Side-chain swaps in a nanobody against a UPF0102 protein

The target is the UPF0102 protein CMI18_13130 from Opitutae, and the sequence here may be just one domain of it.

Target sequence: MNPLNPLRALRFFIEAISGRRNFLNLTASEKGRLGEREAERHLKKKGFRIVKRNWRKGHDEIDLICRDQETLVFVEVRTRKDKALVSGYHSVTPKKKRALLRVCKGYLRSRRKYVQHYRFDLVEVRWLEDGKVACLHYENVALFPNRSH

Starting binder, a 125-residue nanobody: QVQLQESGGGLVQPGGSLRLSCAASGLTSSIFTMGWFRQAPGKEREFVAMIRTRYGSTDYADSVKGRFTISRDNGKNTVYLQMDSLKPEDTAVYYCAAANPYILGDVFPEFFDSWGQGTQVTVSS

Predicted starting complex, target first:
Amino acid sequence: MNPLNPLRALRFFIEAISGRRNFLNLTASEKGRLGEREAERHLKKKGFRIVKRNWRKGHDEIDLICRDQETLVFVEVRTRKDKALVSGYHSVTPKKKRALLRVCKGYLRSRRKYVQHYRFDLVEVRWLEDGKVACLHYENVALFPNRSH
Amino acid sequence: QVQLQESGGGLVQPGGSLRLSCAASGLTSSIFTMGWFRQAPGKEREFVAMIRTRYGSTDYADSVKGRFTISRDNGKNTVYLQMDSLKPEDTAVYYCAAANPYILGDVFPEFFDSWGQGTQVTVSS
Repeated sequence: MNPLNPLRALRFFIEAISGRRNFLNLTASEKGRLGEREAERHLKKKGFRIVKRNWRKGHDEIDLICRDQETLVFVEVRTRKDKALVSGYHSVTPKKKRALLRVCKGYLRSRRKYVQHYRFDLVEVRWLEDGKVACLHYENVALFPNRSH
Repeated sequence: QVQLQESGGGLVQPGGSLRLSCAASGLTSSIFTMGWFRQAPGKEREFVAMIRTRYGSTDYADSVKGRFTISRDNGKNTVYLQMDSLKPEDTAVYYCAAANPYILGDVFPEFFDSWGQGTQVTVSS
């Protein structure tokens, strides 16, 4: 007899009963946490390996640091509740871009070896009505000055 | 600035087959997802199938799974929709669509940046 993990069984049971997630009732912190989990799931399915989660330097944070084969990939995760136009990746403010640049460069400088191949990706998780969810993965979004892809 | 051109639509009897083609041109290096939607008269445009260009992974609407196959030219930005075991409810205008992001999970027309003009598929006895 294979014992079930009680926490996993409970989550599965809740999801089966509801048939969907109700995003409108979640706090901002819960939405962010669920969004990061969903983004991580999709990245692993694409073959990414997770290196760090929620890496910080000072007050700056990057949600995920991954490997896509030989390339180090910095990933910012954003959560939205609707099907609004895909131009959402253009809504990262200049202040946020500067913070992301600081933390990513901080990680690169902290490596003992020179990191030759790296990029910045944006993952947008959209929690939609009726429990539907989409993950929009934008590869190689501009962040690093004078860096081509 | 991606342009999409569909071809291959037509009239077919129930149980028949058609193969749709969609050729992409322009800034095709920015395309990471291509797919097909369809729209019957008086209905909303609905997802049919999509393919992610880098890895070739695919997703289908439940209503066409097992009957339709999306595929892609090797090294080209042309996708195909092989439609087998066609039914009258498959009658619609079929649109090719392309998007910059990889799209995972539930799929909606609003996620796509570029659209073809559509090709009519009619399934009737």

The site combines helical residues H42, K45 and K46, strand residues R126, L128 and K132 through Y138, and loop residue E139. The binder meets it mainly with CDR3, whose backbone hydrogen-bonds to the target's V133, C135 and H137. Residues are numbered sequentially along each chain, without an antibody scheme.

Every structure here is computed, and every binding outcome is inferred from those structures rather than measured. Each mutant makes a swap in the incumbent, the best design so far, and is compared with it.

Q: The binder's L104, in CDR3, rests against the target's H42 and shares a backbone hydrogen bond with C135. Is L104R predicted to bind more strongly than the starting design?

A: Yes, stronger, and it becomes the incumbent. Arginine keeps both contacts and adds a hydrogen bond to H42, which probably outweighs the nearby like charge of the target's K45. Elsewhere, the binder's Y55 gains a hydrogen bond to the target's E139.

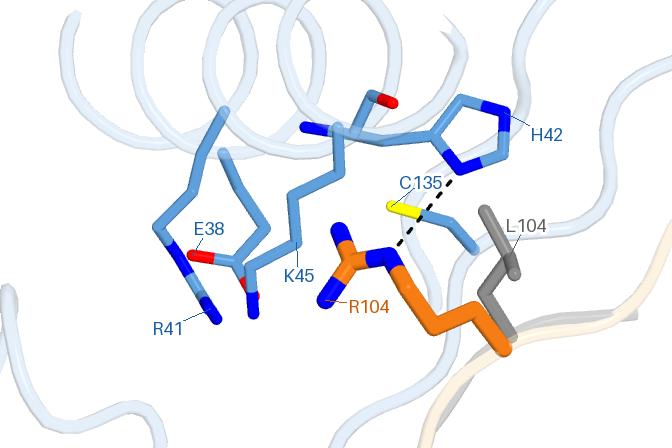
L104R near the target's H42, K45 and C135, with the old side chain gray, the new one orange and target residues blue. The close-ups each come from a single predicted structure, whose polar contacts are dashed; the text follows the consensus of the predictions, so the two can differ.

Q: The binder's Y102 lies against the target's H42 and K46, its backbone bonded to H137. Were the binder to carry Y102N, how would it fare?

A: Likely far worse than the incumbent, with no reliable placement on the target. Asparagine is probably too short and polar to replace a ring that covers the helix residues.

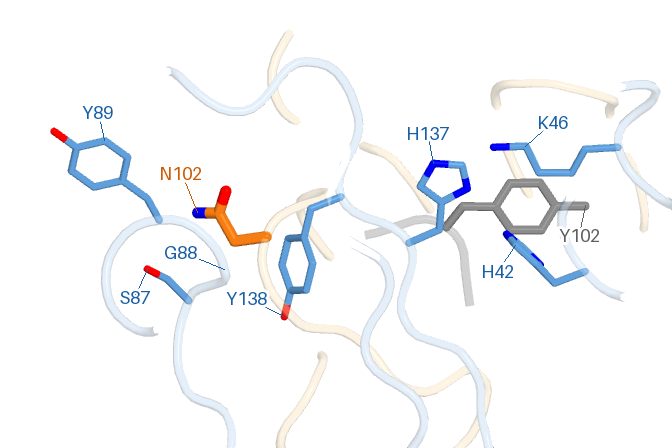
Y102N overlaid on the earlier pose, near the target's H42, K46 and H137.

Q: The binder's P101, in CDR3, nestles against the target's L136, H137 and Y138. What is the expected outcome of P101W?

A: Binding is likely much impaired, and the model cannot settle on a complex. Tryptophan may fit poorly where a compact ring sat, and it gives up proline's restraint on the loop.

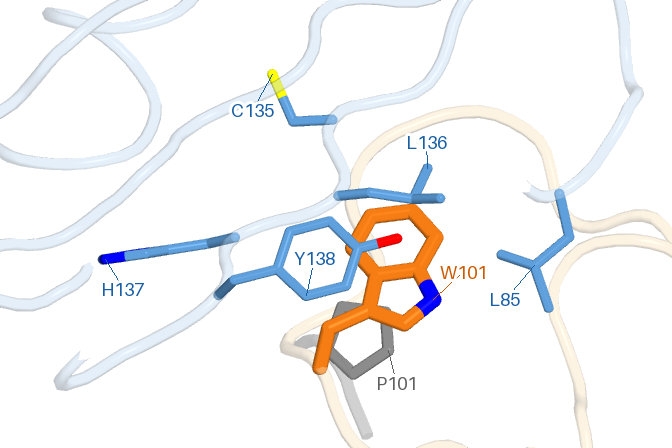
P101W overlaid on the earlier pose, near the target's L136, H137 and Y138.

Q: The binder's I103, in CDR3, only grazes the target's C135 and L136. Is I103L a stronger binder in the predictions?

A: No, far weaker, with no dependable pose. Such light contacts do not explain this. Isoleucine branches close to the backbone, which may help hold this stretch extended along the target's strand.

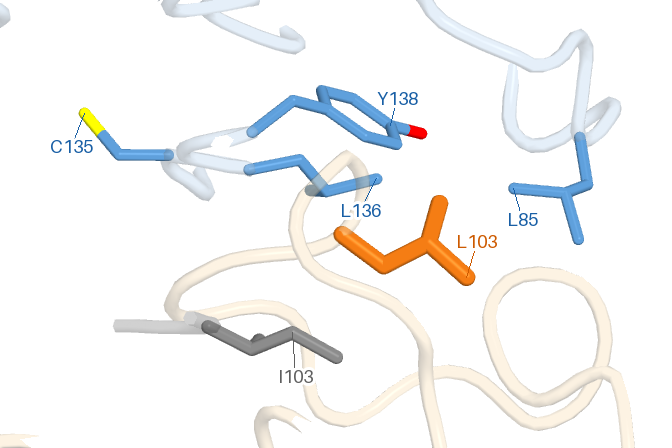
I103L overlaid on the earlier pose, near the target's C135 and L136.

Q: With the binder's P101 still against the target's L136, H137 and Y138, how would P101F be expected to fare?

A: Likely far worse than the incumbent, and again the docking is uncertain. A smaller aromatic does not rescue the position, suggesting that proline's shape matters more than added hydrophobic surface.

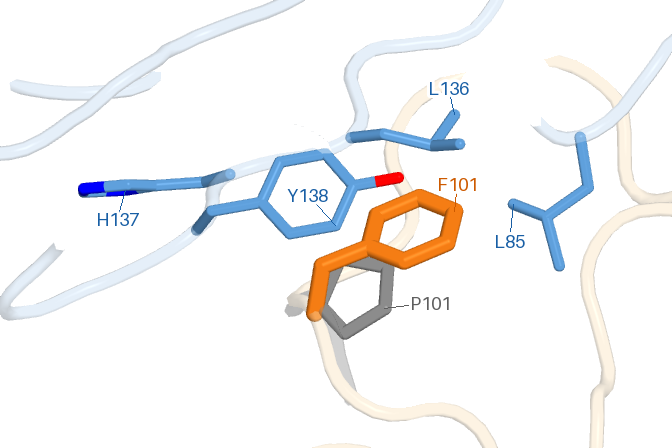
P101F overlaid on the earlier pose, near the target's L136, H137 and Y138.

Q: The binder's F108, in CDR3, touches the target's K83, L128 and K132. What outcome is expected for F108P?

A: Binding is likely much impaired, and no trustworthy complex emerges. Proline removes a backbone NH and restricts the chain's angles, so it may distort the loop whatever the lost ring contributed.

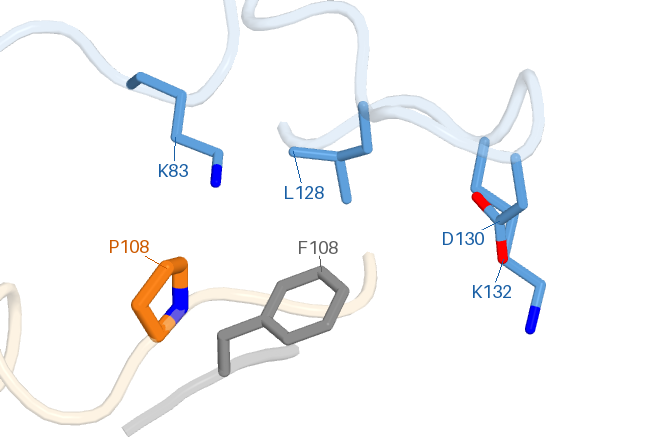
F108P near the target's K83, L128 and K132.

Q: The binder's D106, in CDR3, leans on the target's K132 and hydrogen-bonds to the V133 backbone through both its side chain and its own backbone. Is D106W predicted to be stronger?

A: Yes, stronger, so the incumbent is now L104R/D106W. The side-chain hydrogen bond goes, but the backbone bond and K132 contact remain, and the binder's Y55 settles against the target's E139. The broad indole may cover the lysine's hydrocarbon stem better than aspartate does.

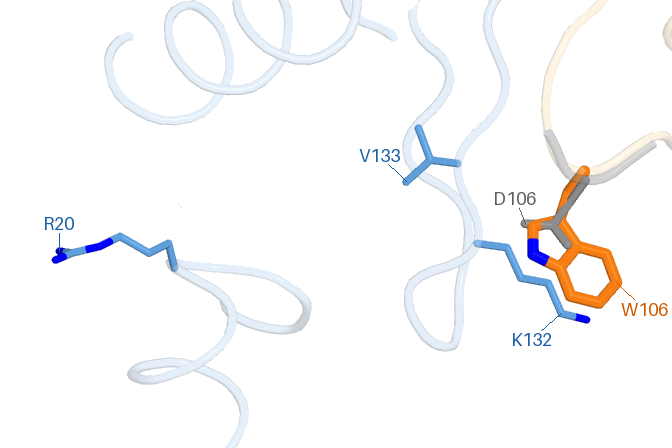
D106W near the target's K132 and V133.

Q: In this incumbent, the binder's P101 still meets the target's L136, H137 and Y138. How would a binder carrying P101K fare?

A: Likely worse than the incumbent. Lysine reaches L136 and Y138 but not H137. The binder's R54 gains a salt bridge to the target's E139, while Y55 loses its hold there and Y102 trades H42 for H137 and E139. Losing proline's rigidity probably unsettles the neighbouring contacts.

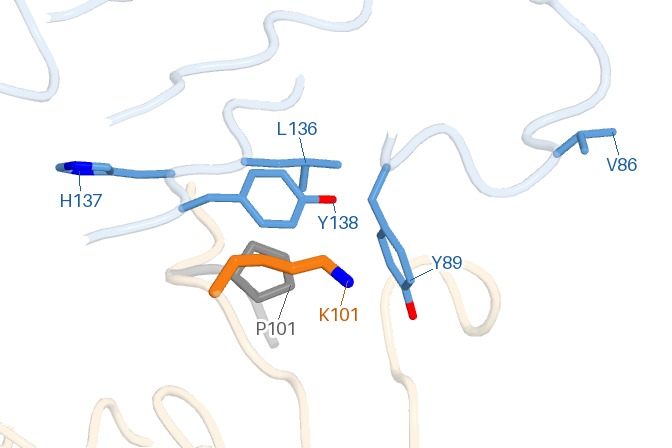
P101K near the target's L136, H137 and Y138.

Q: The binder's F32, in CDR1, sits against the target's E139. What is the expected outcome of F32Y?

A: Binding is likely much impaired, with no convincing placement. The contacts do not show why a hydroxyl should cost so much, though the spot may have no room for a polar tip.

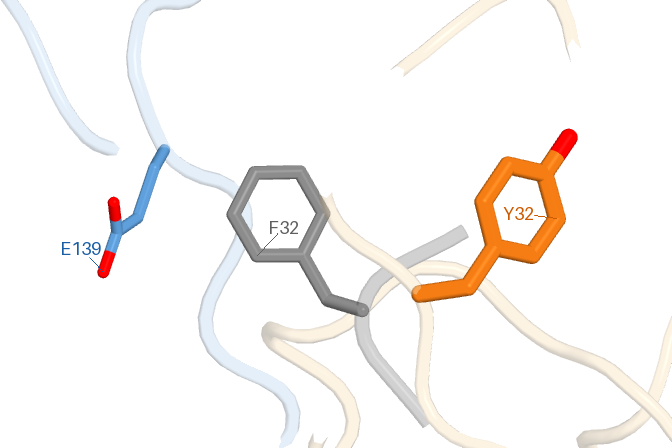
F32Y overlaid on the earlier pose, near the target's E139.

Q: The binder's I103 now just brushes the target's C135. Is I103D predicted to be stronger?

A: No, far weaker, and its position on the target is unresolved. Aspartate lacks isoleucine's branched hydrophobic shape and generally suits an extended backbone poorly, which may disturb the strand pairing on either side.

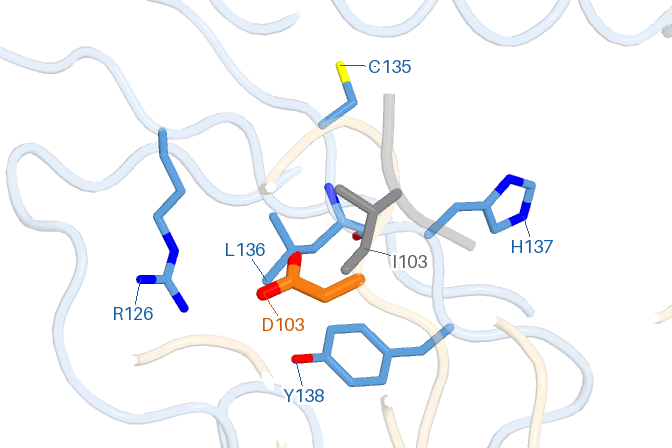
I103D overlaid on the earlier pose, near the target's C135 and L136.

Q: The binder's F111, in CDR3, spreads across the target's K83, R126, A134 and L136. Were the binder to carry F111P, how would it fare?

A: Likely far worse than the incumbent, without a reliable complex. The swap both removes a broad nonpolar cover and constrains the backbone, and either could be responsible.

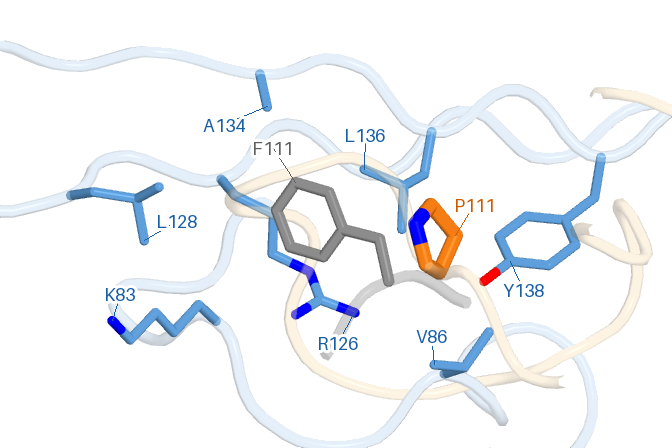
F111P overlaid on the earlier pose, near the target's K83, R126, A134 and L136.

Q: The binder's F108 now touches the target's K83 and L128. What outcome is expected for F108V?

A: Binding is likely improved, making L104R/D106W/F108V the incumbent. Valine makes no consistent contact with the target, but the binder's W106 now reaches L128 and its N100 meets Y138. The smaller side chain may make room for the tryptophan. This also suggests that F108P suffered from proline's backbone more than from losing the ring.

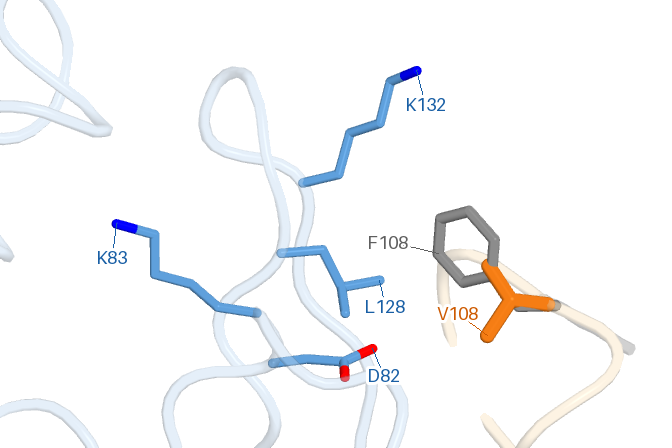
F108V near the target's K83, L128 and K132.

Q: The binder's F32 remains against the target's E139. Is F32H a stronger binder in the predictions?

A: No, weaker. Histidine does not stay in touch with the target, and the binder's N100 loses Y138. As with tyrosine, a more polar ring seems a poor match here, even beside a glutamate.

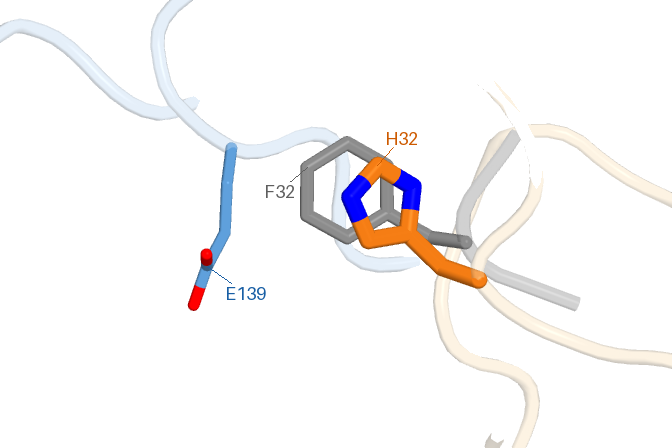
F32H near the target's E139.

Q: The binder's N100, in CDR3, rests on the target's Y138. How would N100D be expected to fare?

A: Likely far worse than the incumbent. Aspartate keeps no lasting contact with the target, and the binder moves to a different pose. Since the two side chains are similar in size, the new charge or the lost amide donor is the probable cause.

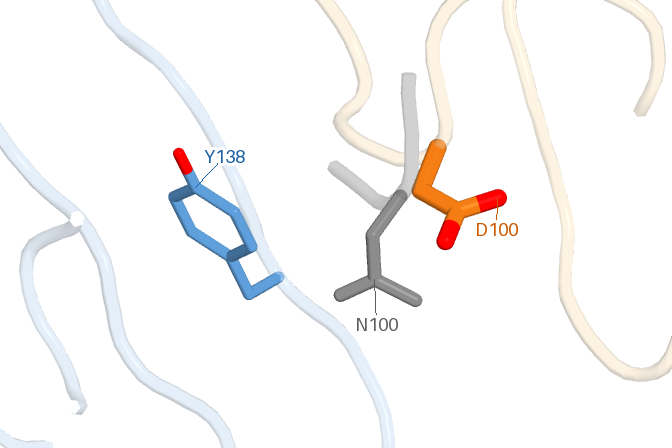
N100D near the target's Y138.

Q: What is the expected outcome of F32L, again replacing the binder ring that lies against the target's E139?

A: Binding is likely comparable, and the incumbent stays. Leucine preserves the E139 contact. Taken with the tyrosine and histidine mutants, this suggests the position needs nonpolar bulk but not aromaticity.

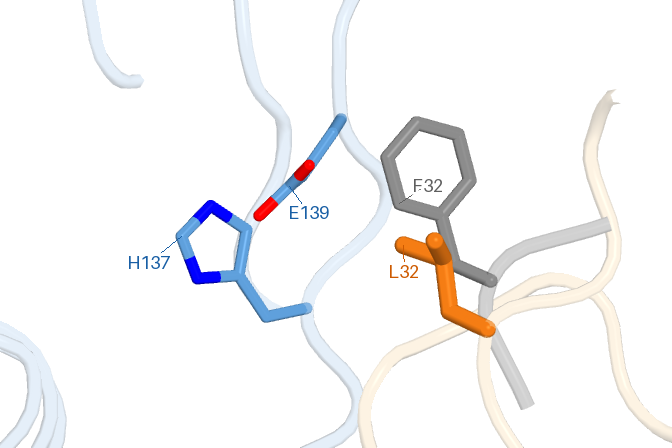
F32L near the target's H137 and E139.

Q: The binder's I103 now lies against the target's L136. Is I103Y predicted to be stronger?

A: No, far weaker, with no credible docking. A large aromatic serves no better than leucine or aspartate, consistent with a need for isoleucine's particular shape.

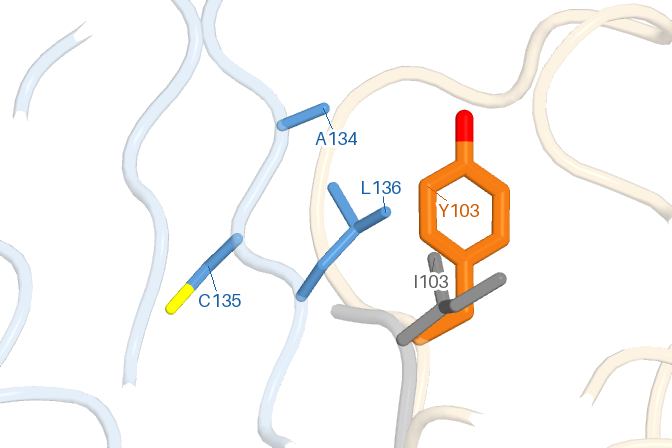
I103Y overlaid on the earlier pose, near the target's A134, C135 and L136.

Q: The binder's R104 hydrogen-bonds to the target's H42, lies along H42 and K45, and pairs with the C135 backbone. How would the reversal R104L fare?

A: Likely far worse than the incumbent. Leucine still touches H42 and keeps the backbone bond, but loses the H42 hydrogen bond and the K45 contact. The binder's F32 leaves E139 and Y102 leaves H42, and new contacts from R54 and Y102 to E139 do not compensate. Arginine's reach and polar tip appear to anchor the loop to the helix.

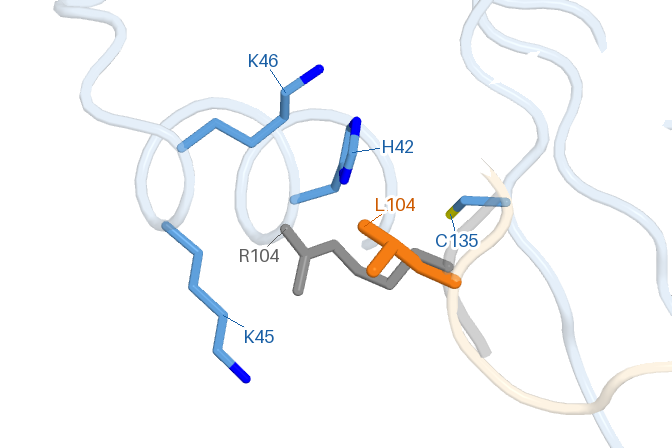
R104L near the target's H42, K45 and C135.

Q: The binder's P101 continues to touch the target's L136, H137 and Y138. What outcome is expected for P101L?

A: Binding is likely much impaired. Leucine keeps L136 and Y138 but misses H137. The binder also loses F32's contact and Y55's hydrogen bond with E139, along with N100's contact with Y138. Proline probably positions this whole end of the interface.

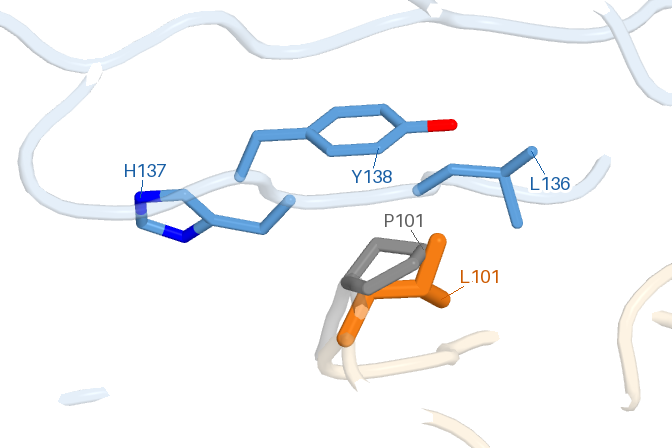
P101L near the target's L136, H137 and Y138.

The best design overall is L104R/D106W/F108V. It is predicted to bind far better than the start, and its interface is modelled with confidence.

Final sequence: QVQLQESGGGLVQPGGSLRLSCAASGLTSSIFTMGWFRQAPGKEREFVAMIRTRYGSTDYADSVKGRFTISRDNGKNTVYLQMDSLKPEDTAVYYCAAANPYIRGWVVPEFFDSWGQGTQVTVSS

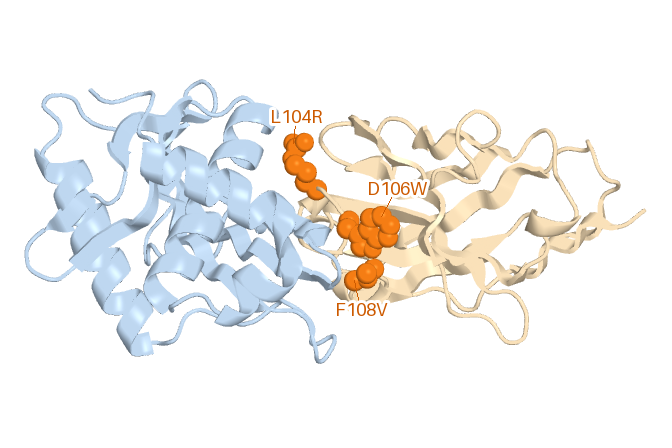
The final complex, with the target pale blue, the binder pale orange and the side chains that differ from the start as orange spheres.

For this target, the predictions favor a CDR3 that runs along the strand, with backbone hydrogen bonds from binder positions 102, 104 and 106 to the target's H137, C135 and V133. Toward the helix, they favor tyrosine at 102 against H42 and K46, and arginine at 104 bonding to H42 despite the nearby K45. Tryptophan at 106 covers the target's L128 and K132, and alongside it valine at 108 does better than phenylalanine. The binder's F111 covers R126, L128, A134 and L136.

At the other end, the predictions favor neutral asparagine at 100 against the target's Y138, and phenylalanine or leucine at 32 beside E139. The binder's Y55 touches K46 and hydrogen-bonds to E139, though it is never swapped. Proline at 101 and isoleucine at 103 outperform every replacement tried, even though I103 touches little of the target. The predictions disfavor more polar rings at 32, aspartate at 100, asparagine at 102, leucine at 104, and proline at 108 or 111.